# Fitting a nanobody to an SMI1/KNR4 family protein

How does a binder hold a surface that is both oily and polar? This site on an SMI1/KNR4 family protein from Flavobacteriales combines hydrophobic side chains, exposed strand backbone and charged groups. Covering the oily parts releases water, but any polar group buried along the way needs a new partner. All structures and binding effects described here come from computation rather than experiment.

Target sequence: MEYKFTTNPYGQKNMSDKMFGIDVATLSQEDWALEGIGWDEWTVEEIQMIIDESKALQGNQTYTYQIVGSDLIIIIDRPLGAYFFSARSEKEEADIIWSFDKFIDFMEQFKAFVRENS

Starting nanobody: QVQLVESGGGMVQPGGSLRLSCAASGFTVRDYLMSWVRRAPGKGPEWVSYIIPGKNAKIYADSVKGRFTISRDNAKNTLYLQMNSLKPEDTALYYCARVDLNGRNDDAYWGQGTQVTVSS

Predicted complex (target, then binder):
């Protein structure tokens, strides 16, 4: 996975609480929407729930997850994949589109990171 | 109370166009994840398109991409689906839906549907 997970995604000095996310200084412009990930209080249980709901999708069912702190919206559909919509983007299409398998792999690696650092 | 009323369906020849409307009441369309869903004869529901709350970002199923356009008129609290280059495979009952965030689309509010029939 090409993303750098961290407990300080926004580079704050004197950080007192962990924020699980991707180090935003390492994000390409193409992947900028992922900066919104760090605005959630991630737990292993929450990440596992998203994985389980995504894998349980049948036919044309979708699962939607919103990160409240950043208003990042992720829509997951097994045939189409995972679609990311940043509240800060003015694009008329998804900011990021991942295959379903890439999304699940990312979430599994993020879960492992959160587990190790909790 | 939440209500969604679809209209604009009808019969059309292959290659034709139709514009569906969804008049919403009881909530502000701009603030919710809105969708068009269709149900072809003998098949389960198929999500056609989404439009994202508070912005003009949209997603389409591969089967309709380039032919269908979802849009929203906030002043009229109305959702639209412009359907061009229609094919017999597009024959279905089309529903407007308000989709629940942080959940499956099974919890969506649905309208009554409007029939689209594409045949020679």
């Amino acid at each position: 996975m090409e993303y750098k997970f961290t407990t300080n995604p926004y580079g704050q000095k004197n950080m007192s609480d962990k924020m699980f996310g991707i180090d935003v200084a390492t994000l390409s412009q193409e992947d900028w929407a992922l900066e919104g990930i760090g605005w959630d209080e991630w737990t292993v249980e929450e990440i596992q729930m998203i994985i389980d709901e995504s894998k349980a999708l049948q036919g044309n069912q979708t699962y939607t997850y919103q990160i409240v702190g950043s208003d990042l919206i992720i829509i997951i559909d097994r045939p189409l994949g995972a679609y990311f919509f940043s509240a800060r983007s003015e694009k008329e299409e998804a900011d990021i589109i991942w295959s379903f398998d890439k999304f699940i792999d990312f979430m599994e690696q993020f879960k492992a990171f959160v587990r190790e650092n909790s | 109370q939440v209500q969604l009323v679809e209209s604009g369906g009808g019969m059309v020849q292959p290659g034709g166009s139709l514009r569906l409307s969804c008049a919403a009441s009881g909530f502000t369309v701009r603030d919710y994840l809105m969708s068009w869903v269709r149900r072809a004869p003998g098949k389960g529901p198929e999500w056609v398109s989404y439009i994202i709350p508070g912005k003009n970002a949209k997603i389409y199923a591969d089967s309709v991409k380039g032919r269908f356009t979802i849009s929203r008129d906030n002043a009229k609290n109305t959702l639209y689906l412009q359907m061009n280059s229609l094919k017999p495979e597009d024959t279905a009952l089309y529903y407007c839906a308000r989709v629940d965030l942080n959940g499956r689309n099974d919890d969506a509010y649905w309208g009554q549907g409007t029939q689209v029939t594409v045949s020679s």

Numbering is sequential along each chain, not an antibody scheme. Initially, the nanobody's CDR3 pairs its backbone with target Thr62 and Thr64, while CDR2 covers target Ile73, Ile75, Tyr83 and Phe85 and reaches the following loop. Each variant is compared with the parent sequence, the best design so far.

## Variant 1

What happens when p.Ile59Val in CDR2 joins p.Asn102Val and p.Asn105Tyr in CDR3?

Prediction: The variant is predicted to bind far worse, and the parent sequence stays. Binder Ile59 rests against target Tyr83 and Phe85, while the two asparagines pair their backbones with target Thr64 and Thr62. Shortening the isoleucine may loosen packing, and tyrosine may crowd the strand, but the variant has no reliable placement and no single change can be blamed.

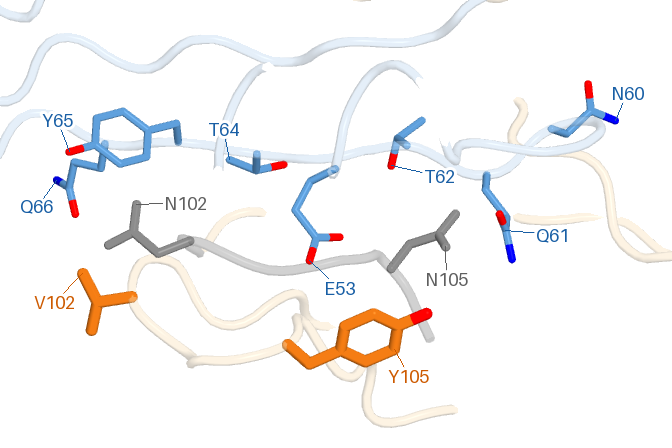
The p.Asn105Tyr and p.Asn102Val changes are overlaid on the parent's pose near target Thr62 and Thr64, with old side chains gray, new ones orange and target residues blue. Throughout, dashed lines are the polar contacts of just the one model drawn; the text counts only contacts that most of the models share.

## Variant 2

How do p.Ile52Leu and p.Ala57His in CDR2 fare alongside p.Asn102Tyr?

Prediction: They come out far behind in the prediction and are dropped. In the parent, binder Ile52 and Ala57 both touch target Phe85, and binder Asn102 lies against target Tyr65. The new rings may be hard to accommodate, although the modelled complex is too uncertain to show this.

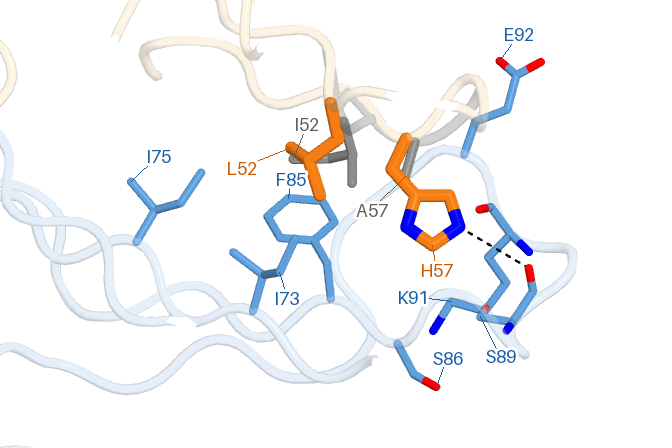
The p.Ala57His and p.Ile52Leu changes appear with target Ile73, Phe85 and Glu92.

## Variant 3

What if p.Ile52Leu comes with the CDR3 changes p.Arg104Leu and p.Asn105Ser?

Prediction: This is a poorer predicted binder and is set aside. Binder Arg104 forms a salt bridge with target helix residue Glu53 and a hydrogen bond with target Gln61. A leucine side chain can make neither. That is one plausible cost, but three simultaneous changes and an unsettled pose leave the cause open.

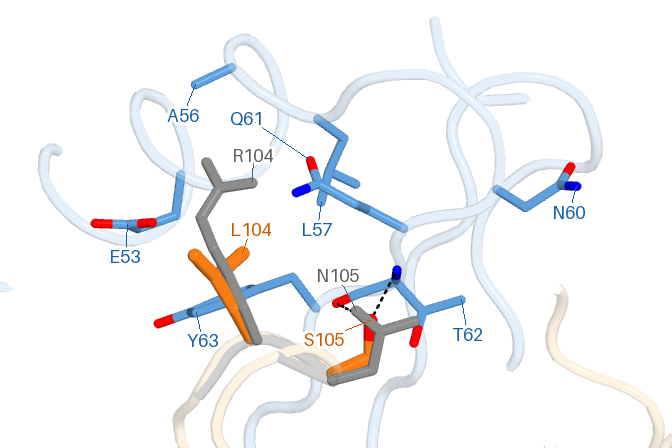
Target Glu53, Gln61 and Thr62 are drawn with p.Asn105Ser and p.Arg104Leu.

## Variant 4

What do rings at those CDR3 positions, p.Arg104Tyr and p.Asn105His, do?

Prediction: Computed binding is about the same, so the parent sequence remains. Binder Tyr104 replaces the salt bridge with hydrogen bonds to the side chain and backbone of target Glu53, and leans on target Leu57 and Tyr63. Binder His105 keeps the backbone pairing with target Thr62 but loses contact with target Gln61. The gains and losses seem to cancel.

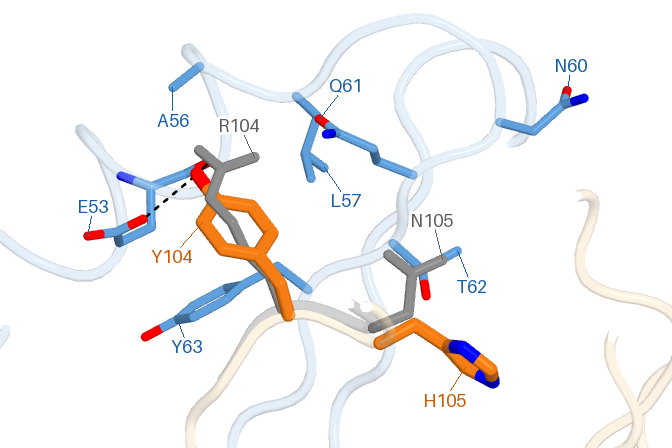
The p.Arg104Tyr and p.Asn105His changes are shown with target Glu53, Leu57, Thr62 and Tyr63.

## Variant 5

What follows if p.Asn102Pro accompanies p.Arg104Tyr and p.Asn105His?

Prediction: The combination is computed to be strongly unfavorable and is not kept. The other two changes are neutral together, which points to proline. Binder Asn102 sits in the stretch that pairs with the target strand, and proline both restricts backbone rotation and removes an amide hydrogen. It probably distorts this stretch, though no dependable pose is available to confirm that.

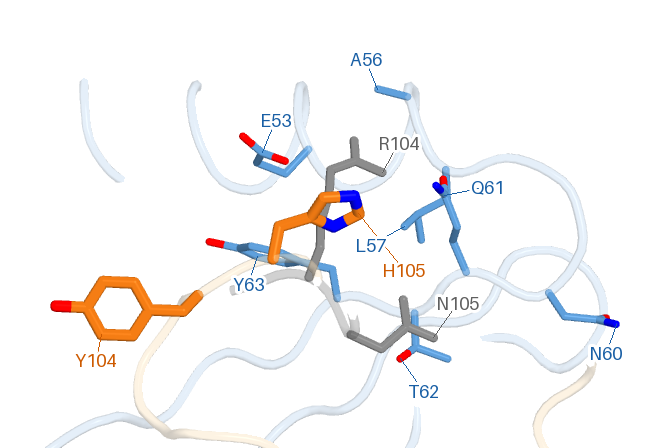
The p.Asn105His and p.Arg104Tyr changes are laid onto the parent's pose beside target Glu53, Gln61 and Thr62.

## Variant 6

How does the single CDR2 change p.Lys55Ile play out?

Prediction: It is predicted to diminish binding, so lysine stays. Binder Lys55 donates hydrogen bonds to the backbone of target Ser86 and Ser89, whereas isoleucine only grazes target Ser86 and Ala87. Binder Asn56 and Ala57 also lose contact with target Glu92, although binder Trp47 gains a hydrogen bond to target Asp77. This target loop appears to prefer a long side chain with a hydrogen-bond donor at its tip.

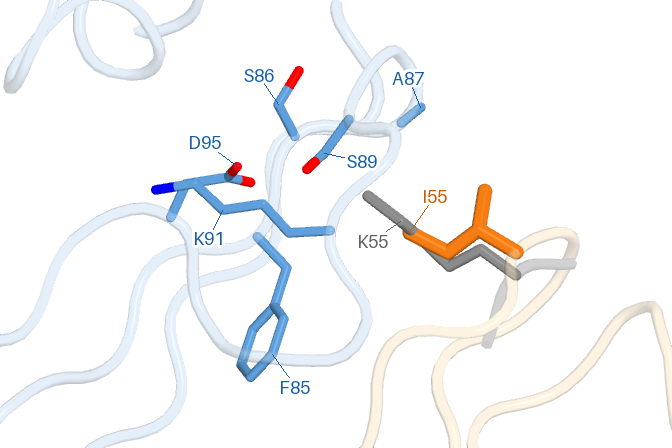
Target Ser86, Ala87 and Ser89 are shown with p.Lys55Ile.

## Variant 7

What is the effect of p.Pro53Phe in CDR2 with p.Gly103Leu in CDR3?

Prediction: The pair is predicted to bind much worse and is discarded. Binder Pro53 sits against target Ile73, and binder Gly103 pairs its backbone with target Thr64. Both replacements add bulk and alter backbone preferences, so either could reshape its loop. The variant cannot be placed with confidence, leaving this a guess.

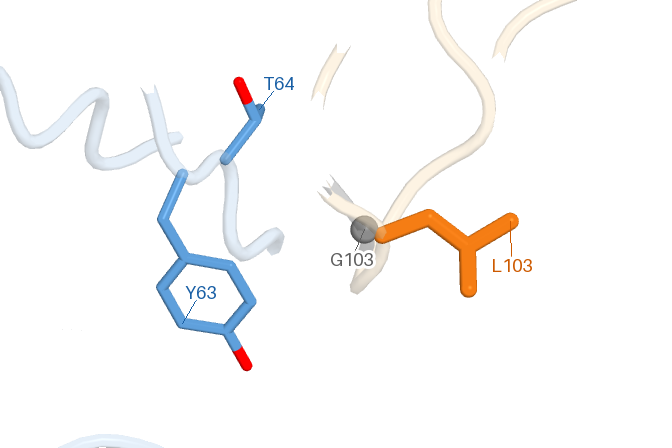
The p.Gly103Leu change appears beside target Tyr63 and Thr64.

## Variant 8

What comes of rearranging CDR3 charges with p.Asn102Asp and p.Asp106Arg?

Prediction: This is a far poorer predicted binder, and neither change is retained. Binder Asn102 hydrogen-bonds to the backbone of target Gln66, while binder Asp106 hardly reaches target Gln61. Aspartate lacks asparagine's side-chain donor and is costlier to bury, but without a trustworthy pose or separate variants, its role cannot be distinguished from the arginine's.

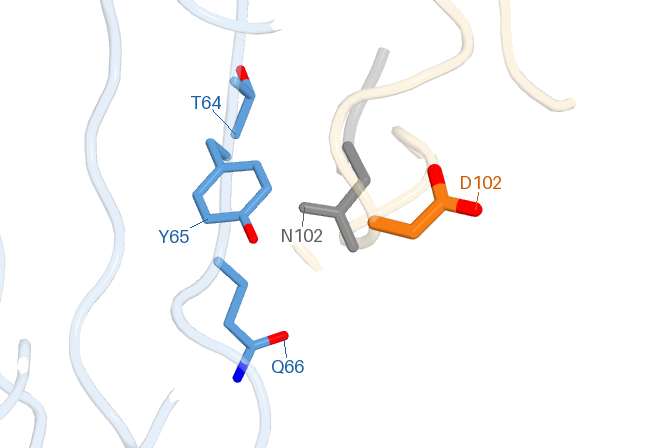
Target Thr64, Tyr65 and Gln66 are drawn with p.Asn102Asp.

## Variant 9

How does CDR3 respond to p.Arg104Pro and p.Asn105Asp?

Prediction: The variant comes out behind in the prediction, leaving the parent sequence in place. Proline cannot reproduce binder Arg104's salt bridge to target Glu53, and aspartate adds negative charge where the binder pairs with target Thr62. Either might contribute, but the new geometry is unresolved.

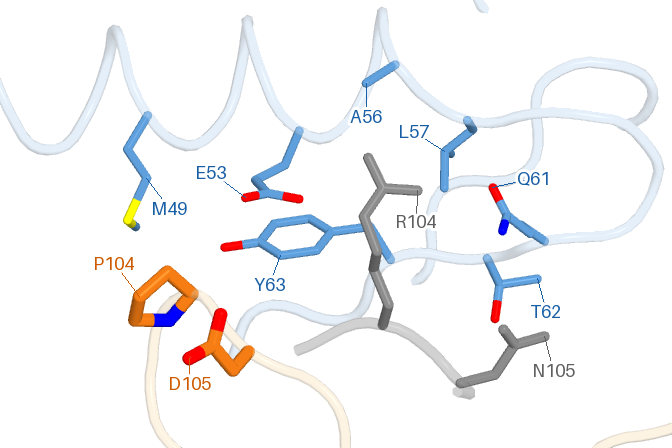
The p.Arg104Pro and p.Asn105Asp changes are superimposed on the parent's pose near target Glu53, Gln61 and Thr62.

## Variant 10

What does moving a methyl branch in CDR2, p.Ile59Leu, do?

Prediction: It is predicted to boost binding, and this variant becomes the parent sequence. Binder Ile59 touches target Tyr83 and Phe85, whereas Leu59 touches target Ile75 and Tyr83. Elsewhere, framework Trp47 gains packing and a hydrogen bond with target Asp77. Binder Leu101 gains a backbone bond with target Tyr65, as binder Asn102 loses its contacts with target Thr64 and Tyr65. Leucine's shape may let the whole interface settle differently.

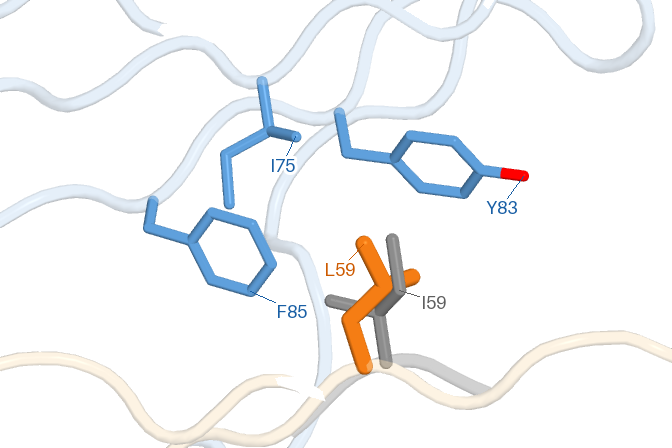
The p.Ile59Leu change is shown with target Ile75, Tyr83 and Phe85.

## Variant 11

What happens when the reversal p.Leu59Ile is paired with p.Gly103Lys?

Prediction: The pair is computed to be highly unfavorable and is dropped. Binder Ile59 returns from target Ile75 to Phe85. Binder Lys103 still pairs with target Thr64 but adds no side-chain contact, and binder Leu101 loses its backbone bonds with target Tyr65 and Gln66. The reversal gives up the previous gain, and the size of the setback suggests that lysine adds a cost.

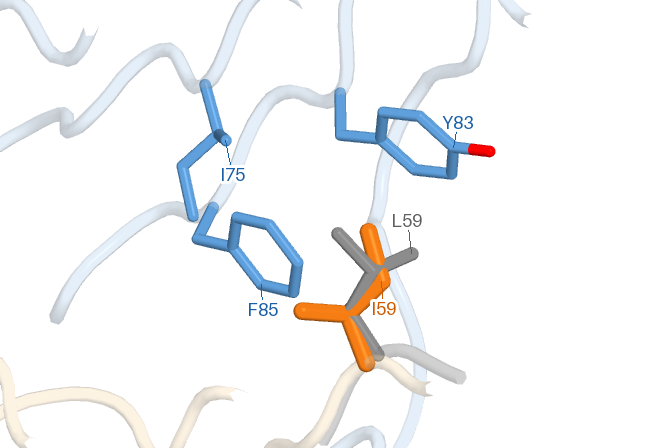
Target Ile75, Tyr83 and Phe85 appear with p.Leu59Ile.

## Variant 12

How do p.Lys55Arg, p.Asn102Val and p.Asn105Leu fare together?

Prediction: They come out ahead in the prediction, and all three enter the parent sequence. Binder Arg55 hydrogen-bonds to the backbone of target Ser86 and Lys91, rather than Ser86 and Ser89, and adds a salt bridge with target Asp95. Its broad guanidinium group plausibly suits these scattered acceptors.

Binder Val102 trades a hydrogen bond to target Gln66 for packing against target Tyr65. Binder Leu105 gives up asparagine's side-chain bonds to target Asn60 and Thr62 but preserves the backbone pairing. No change can take sole credit. Since Val102 also occurs in variant 1, a poor combination evidently need not rule out its members.

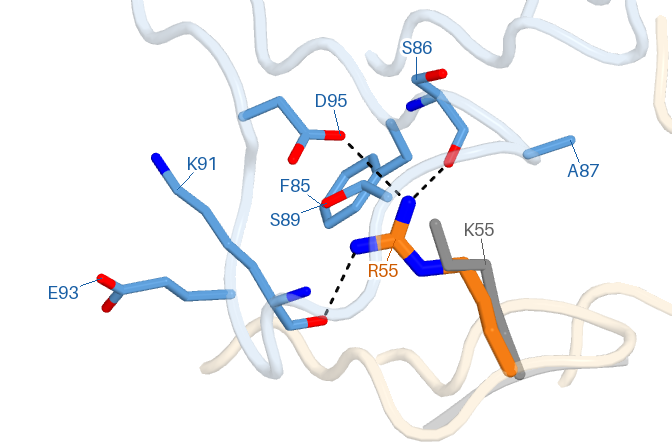
The p.Lys55Arg change is drawn with target Ser86, Ser89, Lys91 and Asp95.

## Variant 13

What do p.Ile52Leu and p.Ala57Trp do in CDR2?

Prediction: They are predicted to diminish binding sharply and are not kept. Binder Leu52 adds contact with target Ile73, and binder Trp57 spreads beyond target Phe85 and Glu92 to Ser86, Ala87 and Lys91. Meanwhile, binder Arg55 loses its hold on target Ser86, Ser89 and Lys91, bonding to Ala87 instead. Tryptophan may be displacing the arginine, so a residue's new contacts must be weighed against its neighbors' losses.

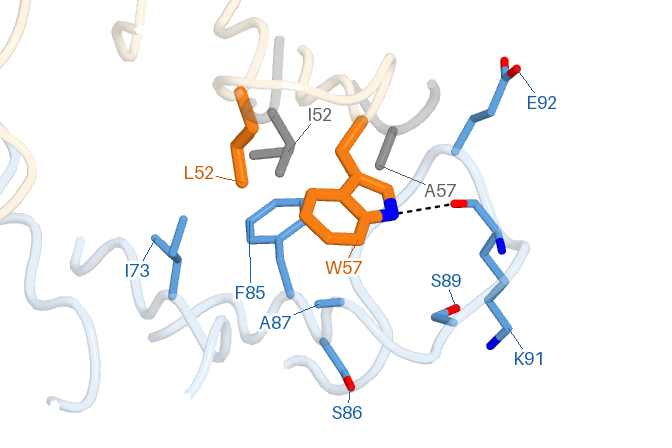
Target Ile73, Phe85, Ser86 and Lys91 are shown with p.Ala57Trp and p.Ile52Leu.

## Variant 14

What follows from removing a CDR3 charge with p.Asp106Leu?

Prediction: Predicted binding is essentially unchanged, and the parent sequence stands. Binder Asp106 now both touches and hydrogen-bonds to target Gln61, and leucine keeps only the packing. New hydrogen bonds from binder Trp47 and Arg55 to the backbone of target Asn60 and Glu93, respectively, may offset that loss.

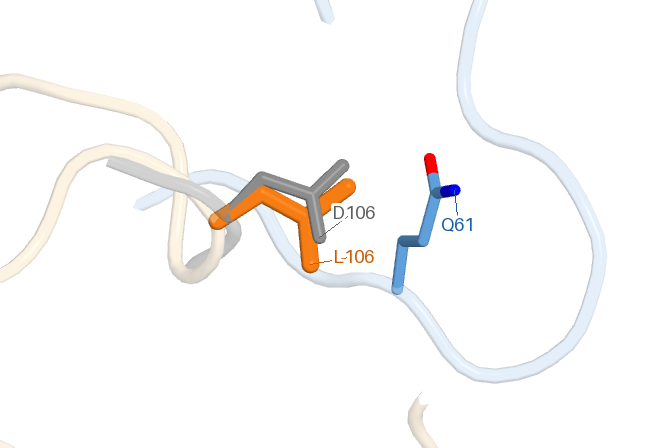
The p.Asp106Leu change appears beside target Gln61.

## Variant 15

What if p.Asp106Leu comes with p.Arg30Tyr in CDR1?

Prediction: This is a better predicted binder, and both changes join the parent sequence. Binder Leu106 again rests on target Gln61 without aspartate's hydrogen bond, and binder Trp47 again pairs its backbone with target Asn60. The difference from variant 14 is binder Tyr30, yet neither it nor the arginine it replaces contacts the target consistently. The contacts do not explain the gain.

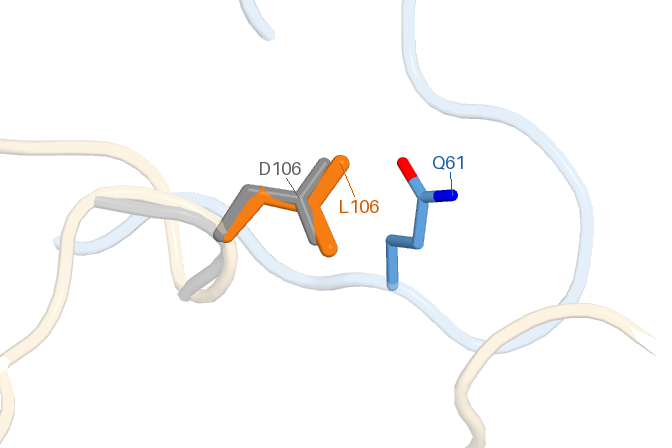
Target Gln61 is drawn with this variant's p.Asp106Leu change.

## Variant 16

How does p.Gly103Asp, alone in CDR3, turn out?

Prediction: It is predicted to bind far worse, so glycine stays. Binder Asp103 keeps the backbone pairing with target Thr64 and even adds a hydrogen bond there. However, binder Trp47, Arg104 and Leu106 lose contacts with target Asn60, Tyr63 and Gln61, respectively. Variants carrying leucine or lysine here also fare badly, albeit with other changes, suggesting that glycine's small size or backbone freedom matters.

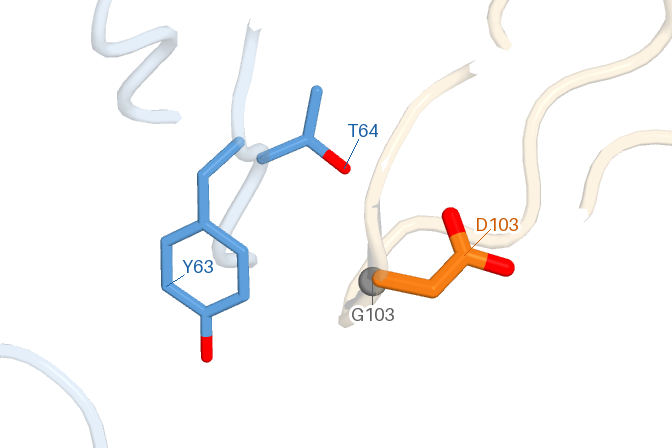
The p.Gly103Asp change is shown with target Tyr63 and Thr64.

## Variant 17

What does swapping an acid for its amide, p.Asp100Asn, do?

Prediction: The variant comes out about level in the prediction and is not adopted. Either residue at this CDR3 position only brushes target Thr64, which is probably why the charge matters little.

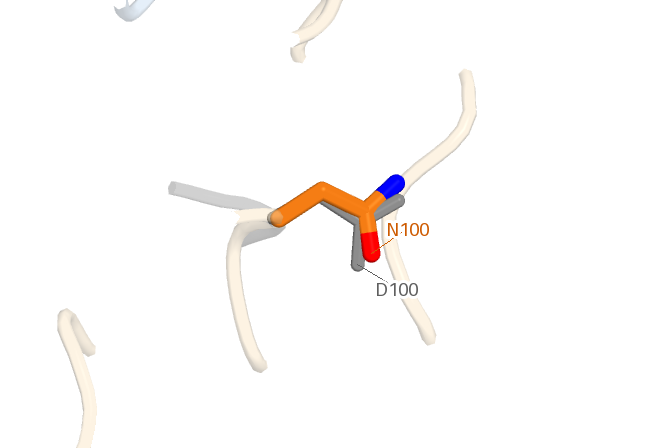
The p.Asp100Asn change appears with no target residue near enough to draw.

## Variant 18

What results from p.Lys58Arg in CDR2 with p.Leu101Phe in CDR3?

Prediction: The pair is computed to be unfavorable, and the parent sequence is retained. Binder Arg58 keeps its backbone bond with target Glu92 and adds a salt bridge to it. Binder Phe101 still pairs with target Gln66 but shifts its packing from target Ile73 to Val68. Losing Ile73 may outweigh a salt bridge that must compete with water, though the changes are not tested separately.

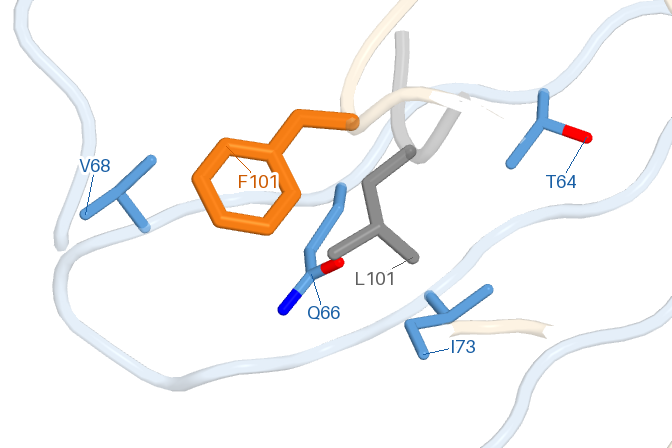
Target Gln66, Val68 and Ile73 are drawn with p.Leu101Phe.

## What this target wants

The best design overall is variant 15, predicted to bind far better than the start, with a confidently modelled interface. It carries p.Arg30Tyr, p.Lys55Arg, p.Ile59Leu, p.Asn102Val, p.Asn105Leu and p.Asp106Leu.

Final nanobody: QVQLVESGGGMVQPGGSLRLSCAASGFTVYDYLMSWVRRAPGKGPEWVSYIIPGRNAKLYADSVKGRFTISRDNAKNTLYLQMNSLKPEDTALYYCARVDLVGRLLDAYWGQGTQVTVSS

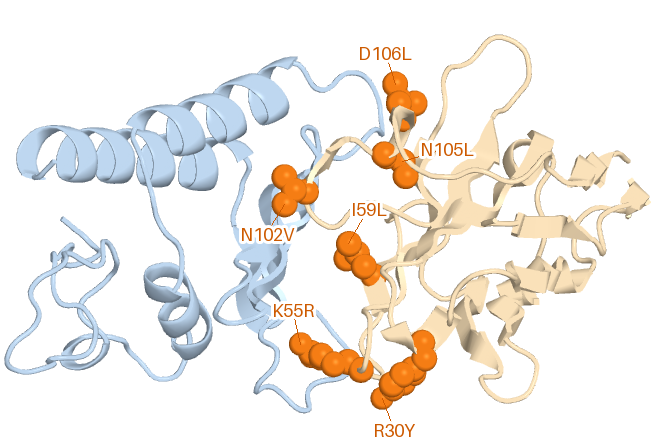
The final complex shows the target in pale blue and the binder in pale orange, with side chains that differ from the start as orange spheres.

The predictions favor a CDR3 whose backbone at positions 101, 103 and 105 pairs with target Gln66, Thr64 and Thr62. They favor glycine at binder position 103 and accommodate aliphatic side chains at 101, 102, 105 and 106. Binder position 104 appears to suit a partner for target Glu53, either arginine or, alongside His105, tyrosine.

In CDR2, they favor Leu59 against target Ile75, Tyr83 and Phe85, with binder Ile52, Pro53 and Ala57 retained, and a long, positively charged donor at 55 for the target loop. Binder Leu33, Trp47 and Tyr50 supply further contacts, though alternatives are untested.

The predictions argue against replacing binder Gly103, placing proline at 102 or putting isoleucine at 55. Less certainly, they disfavor large rings at 57 and 101, where new contacts can come at the expense of existing ones.